A lone tryptophan sits at one end of the site on this target, a bacterial carrier domain-containing protein. The site consists mostly of loops, which also carry paired tyrosines, paired aspartates and a proline.

Target sequence: MITERLKKVILGELNLDDYYFQDSTTANLVPGWDSLKHIAILASIEKEYGIRFKSLEVIRLKNLGQLQELVARKVEEESERKGE

Starting binder, an antibody Fv: VH: EVQLLESGGGLVQPGGSLRLSCAASGFTIRSYIMSWVRQAPGKGLEWVSSINPGNGNTYYADSVKGRFTISRDNSKNTLYLQMNSLRAEDTAVYYCARIIIFKKGQKSGTDVWGQGTTVTVSS VL: QAVLTQPASLSASPGASASLTCTLRSGISVGFVSIYWYQQKPGSPPQYLLRYYSDSKKQQGSGVPSRFSGSKDASANAGILLISGLQSEDEADYYCMIRVEIALVFGGGTKLTVL

The two are predicted to dock like this:
């Protein structure tokens, strides 16, 4: 389930006012989401959430639902690390 | 001036093929989502197919999947619809369209539609 | 099951207002989609009128009079096109549309008659 927070980051990088995302949506369906924007979007997500992606995690992503799940997992991992 | 001009319609028998063309002027077709939308006589609008800017990924309505192919030739600034295995229910006016997608801060805008080309599938 | 449902026809008097509805199927909330509206006159391609997502996210088409406006009725799960101050040239077919990813989904259209 794509959160409004994640949606705002993606739309901001694409300079779009509107796009209807589903969990199954792939990056290549979204207007302007080319390989350069993909890198920029991931970097903006890292900055927004205070997380870092590993290359293998990114390569395995198939759709926006999986991206949301990865973000949620990385946020939880970062929260646990800081609590130590 | 921004324009779209369709051609290639005509009368064809069931099972036949046609290729529609849509010549664009005043803008670069590669930079926009381009769509085919059809309208059967006396009926409403039905989306047929779209092609994404840049990556060129293509999408089809279920009613035409496997039979129709959207493509573009960026050097000719022209969109195509290859229609195979035509059926009577494919009879319609076919419009080429650049459908607006609003960017942040954009207050106004419009679509660009061609005048349409008529496809009649009849024995 | 149709994704978008519009009444087939609507009549209203010159100078009055017409409220055209576009009801979304169960499973798609009107609150999460933009409703695009189109006008089509006989023999012509459709013309974009306006988009409505919310009061802060909406766009009028170029040259479309301000008497055309959009809204939503969340309790009915519907988009609404309001045409105030009806004129004879407003007699046309009106389509709503939503975008699902790259796909366009049109309603069946409403024929508006101005009597």
């Amino acid at each position: 389930m794509i959160t409004e927070r994640l949606k705002k980051v993606i739309l901001g990088e694409l300079n779009l006012d509107d796009y209807y995302f589903q969990d199954s949506t792939t990056a290549n369906l979204v207007p302007g989401w080319d390989s350069l924007k993909h890198i920029a979007i991931l970097a903006s997500i890292e900055k927004e959430y205070g997380i870092r992606f590993k290359s293998l995690e990114v390569i395995r992503l198939k759709n926006l639902g999986q991206l949301q799940e990865l973000v949620a997992r990385k946020v939880e991992e970062e929260s646990e690390r800081k609590g130590e | 001036e921004v324009q779209l001009l369709e051609s290639g319609g005509g009368l064809v028998q069931p099972g036949g093929s046609l290729r529609l063309s849509c010549a664009a002027s005043g803008f670069t077709i590669r930079s926009y989502i381009m769509s085919w939308v059809r309208q059967a006589p006396g009926k409403g609008l039905e989306w047929v197919s779209s092609i994404n800017p840049g990556n060129g990924n293509t999408y089809y309505a279920d009613s035409v999947k496997g039979r129709f192919t959207i493509s573009r030739d960026n050097s000719k600034n022209t969109l195509y619809l290859q229609m195979n295995s035509l059926r009577a229910e494919d009879t319609a006016v076919y419009y080429c369209a650049r459908i607006i997608i609003f960017k942040k801060g954009q207050k106004s805008g419009t679509d660009v539609w061609g005048q349409g080309t008529t496809v009649t599938v009849s024995s | 099951q149709a994704v978008l449902t519009q009444p087939a026809s609507l009549s209203a008097s010159p100078g009055a207002s017409a409220s055209l509805t576009c009801t979304l199927r169960s499973g798609i909330s009107v609150g999460f989609v933009s409703i695009y509206w189109y006008q089509q006159k006989p023999g012509s391609p459709p013309q974009y009128l306006l988009r409505y997502y919310s009061d802060s996210k909406k766009q009028q088409g170029s040259g479309v009079p301000s008497r055309f406006s959009g809204s939503k009725d969340a309790s009915a799960n519907a988009g609404i096109l309001l045409i105030s101050g009806l004129q004879s040239e407003d007699e046309a077919d009106y389509y709503c549309m939503i975008r699902v990813e790259i796909a366009l989904v049109f309603g069946g259209g409403t024929k508006l008659t101005v009597l």

All structures and binding effects here are computed, and none has been tested experimentally. Numbering runs sequentially along each chain, and residues without a heavy-chain or light-chain label belong to the target. Each design is built on and compared with the reference, the best design so far, which at first is the starting binder.

Q: What does light-chain R51Y do to the strength of the complex?

A: It is predicted to weaken it. A positive framework side chain becomes a neutral aromatic one. Neither this design nor the reference can be placed reliably on the target, so contacts cannot explain the drop.

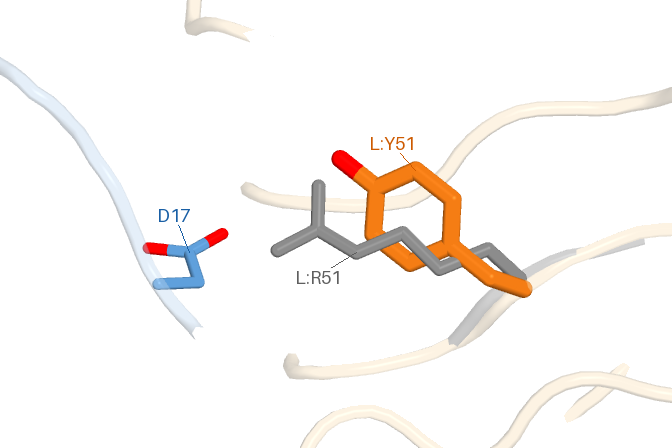
Light-chain R51Y near target Asp17, with the old binder overlaid on the new pose (old side chain gray, new orange, target residues blue). Throughout, dashed lines are the polar contacts of just the one model drawn; the text counts only contacts that most of the models share.

Q: Can I order light-chain S34R + E101N without worrying about losing binding?

A: No, predicted binding drops. CDR-L1 gains a long, positive side chain while CDR-L3 loses a negative charge. The binding geometry is uncertain, and this comparison cannot separate the two effects.

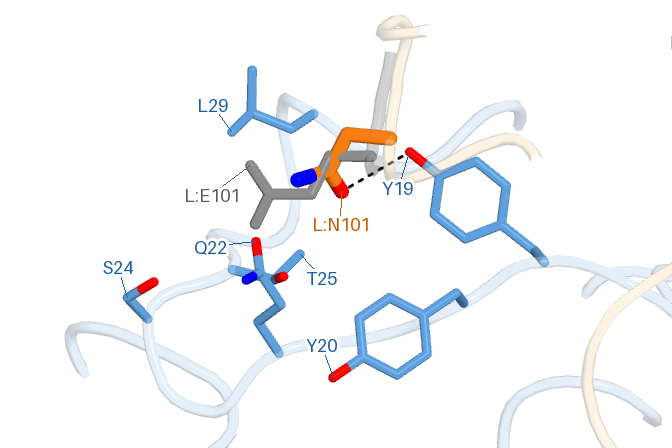
Light-chain E101N with target Tyr19, Gln22, Thr25 and Leu29.

Q: Does heavy-chain Y59N + light-chain R51Y bring about stronger binding than that of the reference?

A: No, modelled binding weakens. Trading a CDR-H2 ring for a small amide does not rescue the framework tyrosine, and there is no dependable interface to interpret.

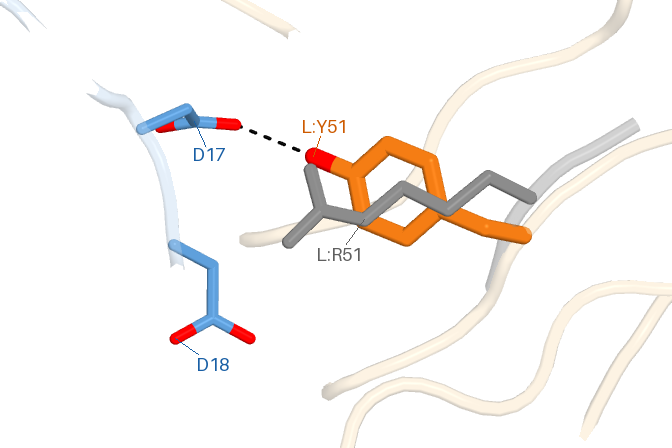
Light-chain R51Y with target Asp17 and Asp18.

Q: Is binding preserved, improved, or reduced following heavy-chain N52G + light-chain S34D + V100T?

A: Reduced, by prediction. CDR-H2 loses an amide, CDR-L1 gains an acid, and CDR-L3 swaps a methyl for a hydroxyl. With the placement unresolved, no single substitution can be blamed.

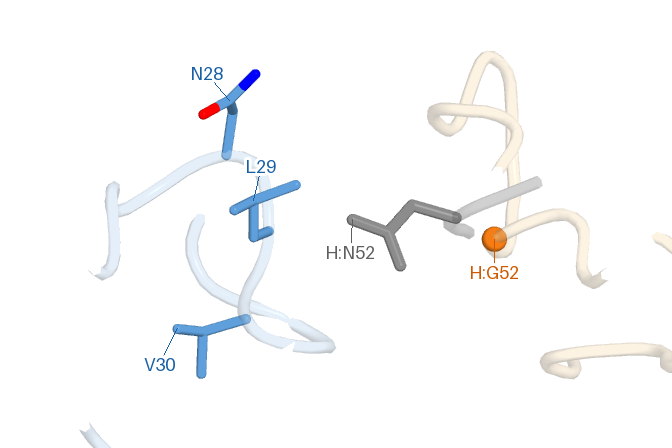
Heavy-chain N52G with target Asn28, Leu29 and Val30.

Q: What does light-chain R51G do to the strength of the complex?

A: It weakens the computed complex. Glycine and tyrosine both fall short here, which suggests that arginine's charge or reach matters, though the model is too uncertain to show how.

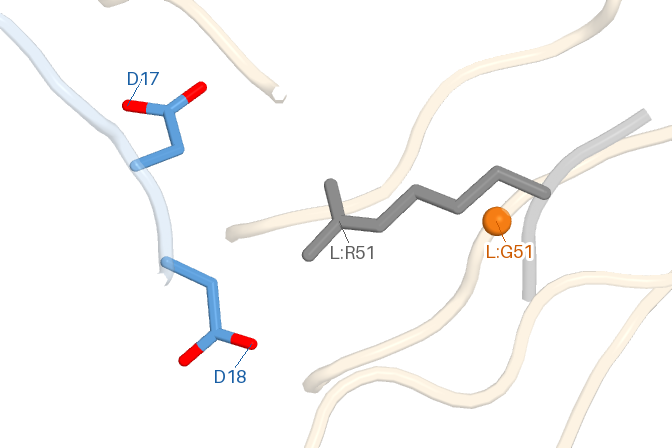
Light-chain R51G with target Asp17 and Asp18.

Q: Can I order heavy-chain I101L + light-chain R51S without risking binding?

A: No, binding is expected to fall. The CDR-H3 substitution only moves a hydrophobic branch, while the framework again loses its arginine. That loss is a plausible cause, but no trustworthy contacts confirm it.

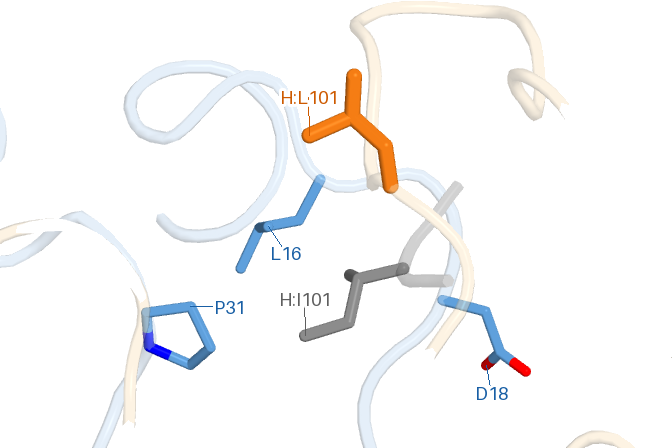
Heavy-chain I101L with target Leu16, Asp18 and Pro31.

Q: Does heavy-chain F102Y + light-chain S34T + R99H bind more strongly than the reference?

A: No, predicted binding weakens. The design adds a hydroxyl in CDR-H3 and a methyl in CDR-L1, and replaces a CDR-L3 arginine with a shorter, mostly neutral histidine. How it meets the target remains unclear.

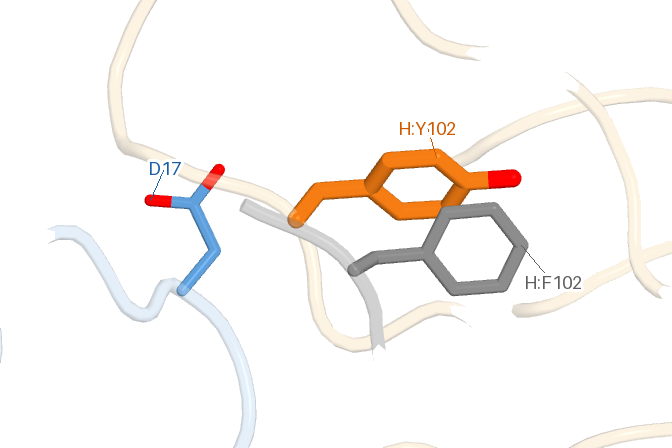
Heavy-chain F102Y with target Asp17.

Q: Is binding preserved, improved, or reduced following light-chain E101R?

A: Reduced, in the model. Reversing the charge while keeping a long side chain in CDR-L3 still yields no reliable binding geometry.

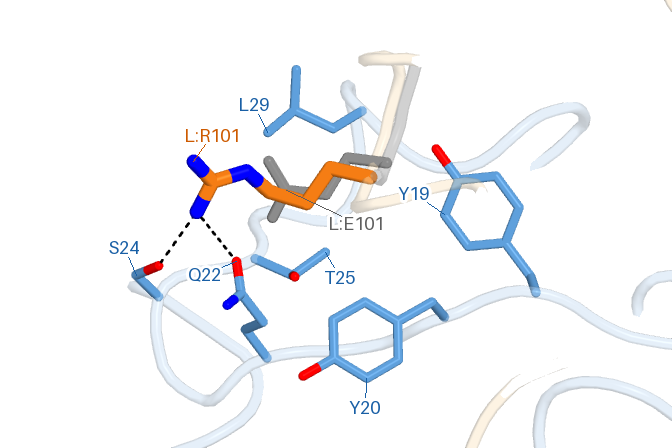
Light-chain E101R with target Tyr19, Gln22, Thr25 and Leu29.

Q: What does light-chain E101N alone do to the strength of the complex?

A: It greatly strengthens predicted binding, and this design becomes the reference. The interface is now well defined. The CDR-L3 asparagine hydrogen-bonds to Gln22 and Thr25 and rests against Thr25 and Leu29, while its backbone bonds to Tyr19.

A short, neutral amide can both donate and accept hydrogen bonds, which probably suits this spot better than a long, charged glutamate or arginine. The earlier light-chain S34R + E101N design differs only by its CDR-L1 arginine, so that substitution is enough to erase the benefit.

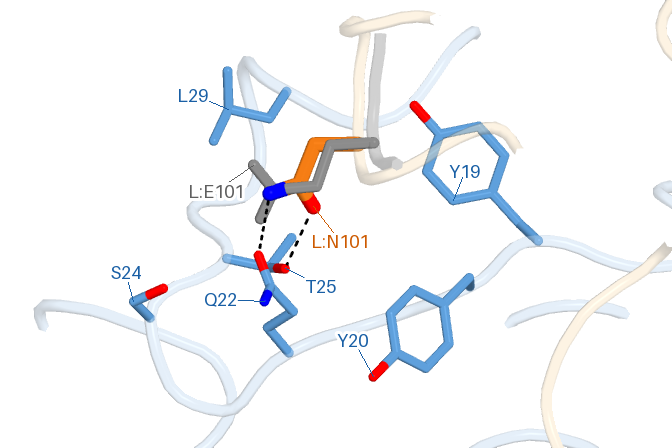
Light-chain E101N with target Tyr19, Gln22, Thr25 and Leu29.

Q: Can I order heavy-chain K103Y + light-chain G27L without worrying about losing binding?

A: No, computed binding drops sharply. The CDR-H3 lysine grazes Asn15, Leu16 and Asp17, whereas tyrosine leans on Leu16 alone. The CDR-L1 glycine brushes Tyr20, but leucine finds no lasting contact.

Elsewhere, light-chain Arg51 gains a salt bridge to Asp18, and light-chain Asn101 a backbone bond with Tyr20. However, light-chain Arg51 and Lys57 lose their packing against Asp17, as does light-chain Ile102 against Leu29. The rearrangement may cost more than the new bonds repay.

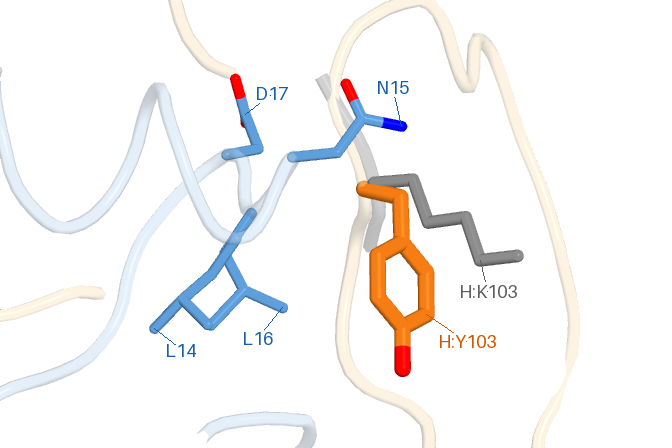
Heavy-chain K103Y with target Asn15, Leu16 and Asp17.

Q: Does heavy-chain F102N + light-chain V33W + R99F bring about stronger binding than that of the reference?

A: No, modelled binding is far weaker. In the reference, heavy-chain Phe102 pairs backbone to backbone with Asp17, light-chain Val33 meets Tyr20, and light-chain Arg99 lies against Tyr19. The new design has no dependable placement. Bulky rings may crowd the target's tyrosines, but no substitution is tested alone.

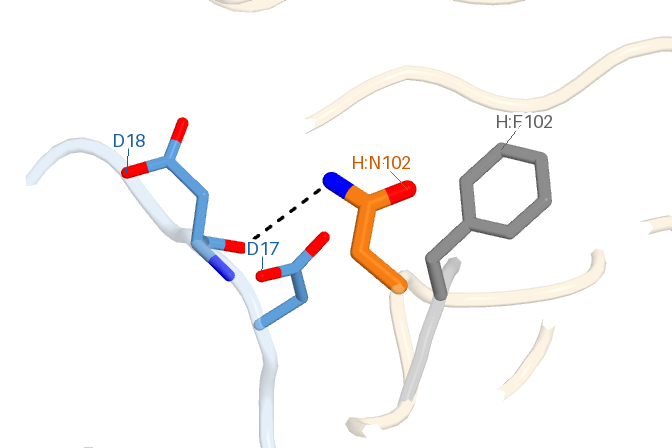
Heavy-chain F102N with target Asp17 and Asp18.

Q: Is binding preserved, improved, or reduced following heavy-chain I33V + N57A?

A: Improved, by prediction, and both substitutions carry forward. Valine keeps isoleucine's contact with Pro31, and alanine settles against Asn28, which the asparagine only skims. Heavy-chain Pro53 now reaches Pro31 too. The smaller side chains may together let CDR-H1 and CDR-H2 approach this loop more closely.

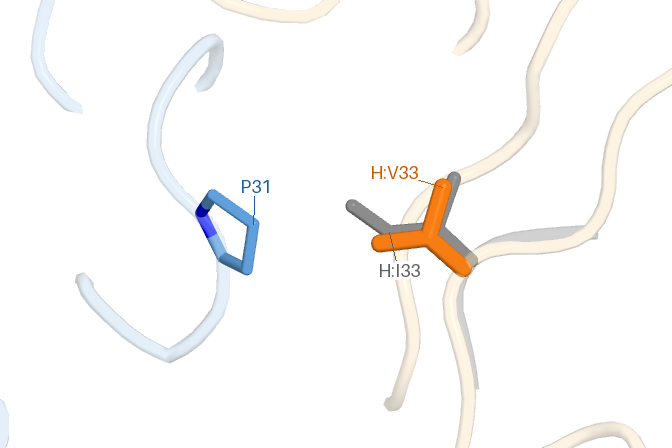
Heavy-chain I33V with target Pro31.

Q: What does light-chain F32K + V33H do to the strength of the complex?

A: It is expected to weaken it. Both original CDR-L1 residues press against Tyr20. Histidine keeps that contact, but lysine hardly reaches it. Light-chain Tyr53 and Lys57 also lose packing against Asp18 and Asp17, respectively.

These losses seem to outweigh a new hydrogen bond from heavy-chain Asn52 to the Leu29 backbone and a salt bridge from light-chain Arg51 to Asp18.

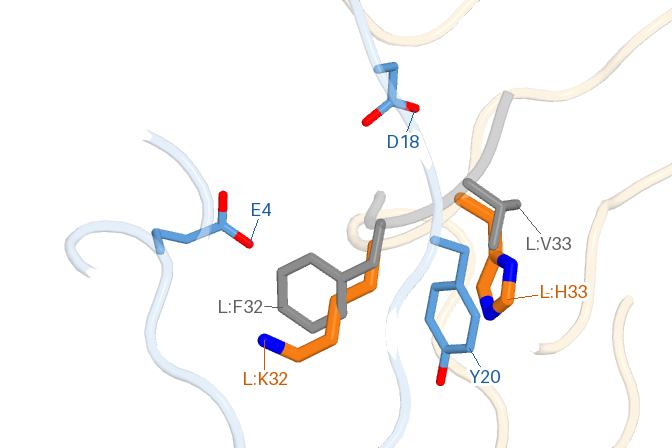
Light-chain F32K + V33H with target Glu4, Asp18 and Tyr20.

Q: Can I order heavy-chain P53D + light-chain F32D + Y53F without risking binding?

A: Yes, predicted binding improves, making this the reference. Heavy-chain Asp53 retains proline's contact with Pro31 and adds a hydrogen bond to the Gly32 backbone, while heavy-chain Asn52 gains one to the Val30 backbone. Light-chain Phe53 still meets Asp18 without the hydroxyl.

Light-chain Asp32 stays against Tyr20 but sits near the similarly charged Glu4. The bonds to the loop's backbone plausibly outweigh that repulsion, though the credit belongs to the whole set.

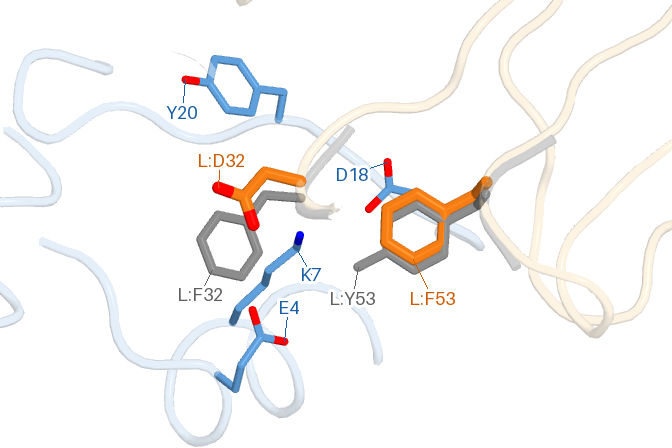
Light-chain F32D + Y53F with target Glu4, Lys7, Asp18 and Tyr20.

Q: Does light-chain K57D + R99K bind more strongly than the reference?

A: No, computed binding weakens greatly, and the placement becomes uncertain. In the reference, light-chain Lys57 lies along Asp17 and bonds to its backbone, so an aspartate there could be repelled. Lysine keeps the charge of light-chain Arg99 but lacks its flat end, which may matter against Tyr19. Either substitution could contribute.

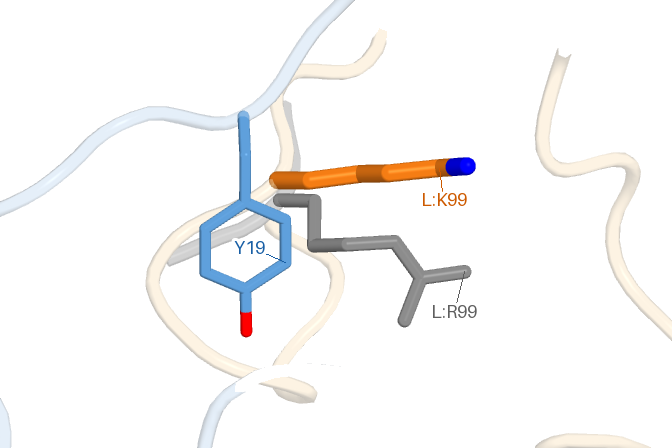
Light-chain R99K with target Tyr19.

Q: Is binding preserved, improved, or reduced following heavy-chain D53N + light-chain R99A + N101D?

A: Reduced, in the model. Heavy-chain Asn53 keeps the Gly32 bond but leaves Pro31. Light-chain Ala99 gives up Tyr19 and only grazes Tyr20. Light-chain Asp101 still bonds to Tyr19 and Thr25 but loses the Gln22 bond and the snug fit against Thr25.

Light-chain Ile102 gains contact with Pro31 while losing its backbone bond to Tyr19. The cost may be spread across these changes.

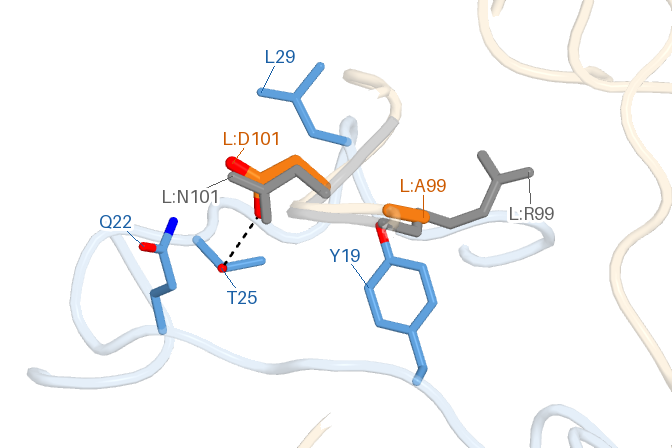
Light-chain R99A + N101D with target Tyr19, Gln22, Thr25 and Leu29.

Q: What does heavy-chain D53W + light-chain N101D do to the strength of the complex?

A: It weakens predicted binding. Tryptophan covers Pro31 and Gly32 but forfeits the hydrogen bond to the Gly32 backbone. Light-chain Asp101 holds Tyr19 and Thr25 while losing Gln22 and Leu29. Both designs with this aspartate lack the Gln22 bond, hinting that the amide's donor matters, although neither isolates it.

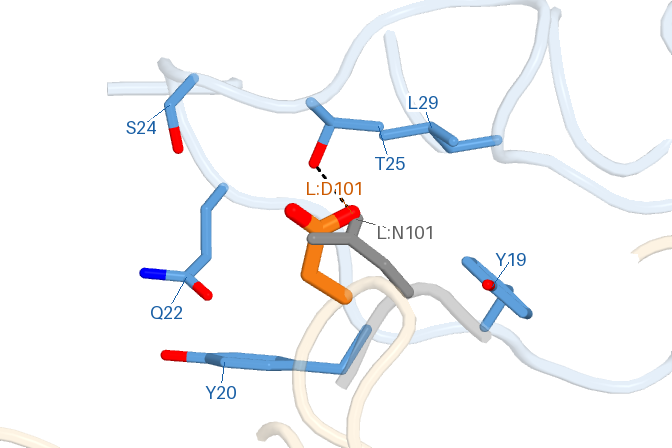
Light-chain N101D with target Tyr19, Gln22, Thr25 and Leu29.

Q: Can I order light-chain I28F without worrying about losing binding?

A: Yes, binding is expected to hold steady, and the reference stays unchanged. Phenylalanine makes fuller contact with Tyr20 than isoleucine does, but light-chain Asn101 loses its packing against Thr25. The effects may cancel.

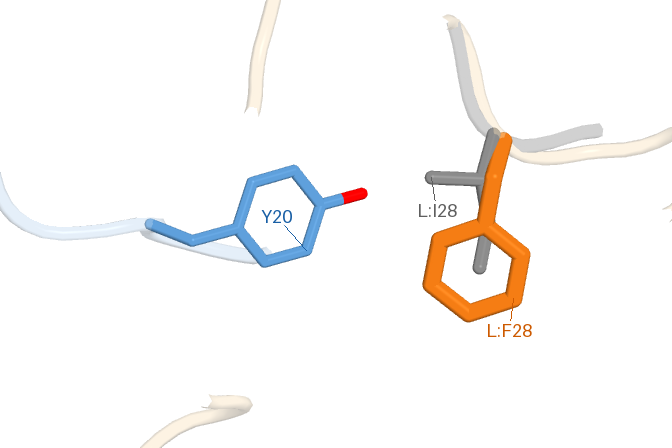
Light-chain I28F with target Tyr20.

The best design overall carries heavy-chain I33V + P53D + N57A and light-chain F32D + Y53F + E101N. Its modelled interface is well defined, and its predicted binding far exceeds that of the starting binder.

Its sequence: VH: EVQLLESGGGLVQPGGSLRLSCAASGFTIRSYVMSWVRQAPGKGLEWVSSINDGNGATYYADSVKGRFTISRDNSKNTLYLQMNSLRAEDTAVYYCARIIIFKKGQKSGTDVWGQGTTVTVSS VL: QAVLTQPASLSASPGASASLTCTLRSGISVGDVSIYWYQQKPGSPPQYLLRYFSDSKKQQGSGVPSRFSGSKDASANAGILLISGLQSEDEADYYCMIRVNIALVFGGGTKLTVL

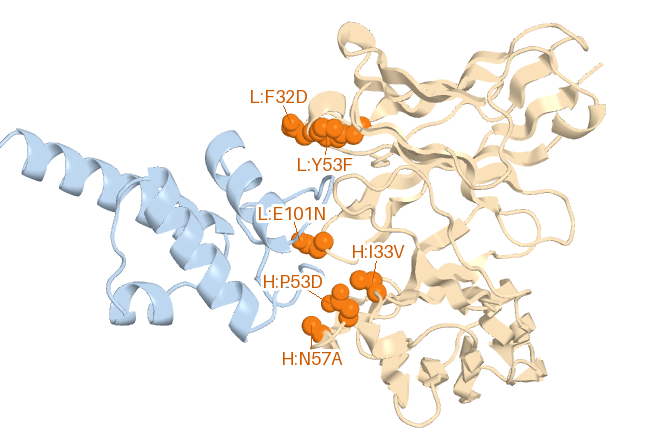
The final complex, with the target pale blue, the binder pale orange and side chains that differ from the start as orange spheres.

The predictions most clearly favor a short, neutral amide at light-chain position 101, facing Tyr19, Gln22, Thr25 and Leu29. Around it, they favor keeping light-chain Arg99 and Ile102 at Tyr19, and compact, hydrophobic light-chain Val33 and Val100 at Tyr20.

At the acidic pair, the favored design offers positive light-chain Arg51 and Lys57 to Asp17, and the small hydroxyl of light-chain Ser34 to Asp18. Heavy-chain Phe102 and Lys104 pair with the backbone at Asp17 and Asn15. The loop from Asn28 to Gly32 appears to suit small nonpolar residues, heavy-chain Val33 and Ala57, alongside short polar ones that bond to its backbone, heavy-chain Asn52, Asp53 and Asn55.

The predictions argue against a charge at light-chain position 101, arginine at light-chain position 34, and replacing light-chain Arg51. Less certainly, because the evidence comes from combined substitutions, they also disfavor an acid at light-chain position 57 and rings at light-chain position 33.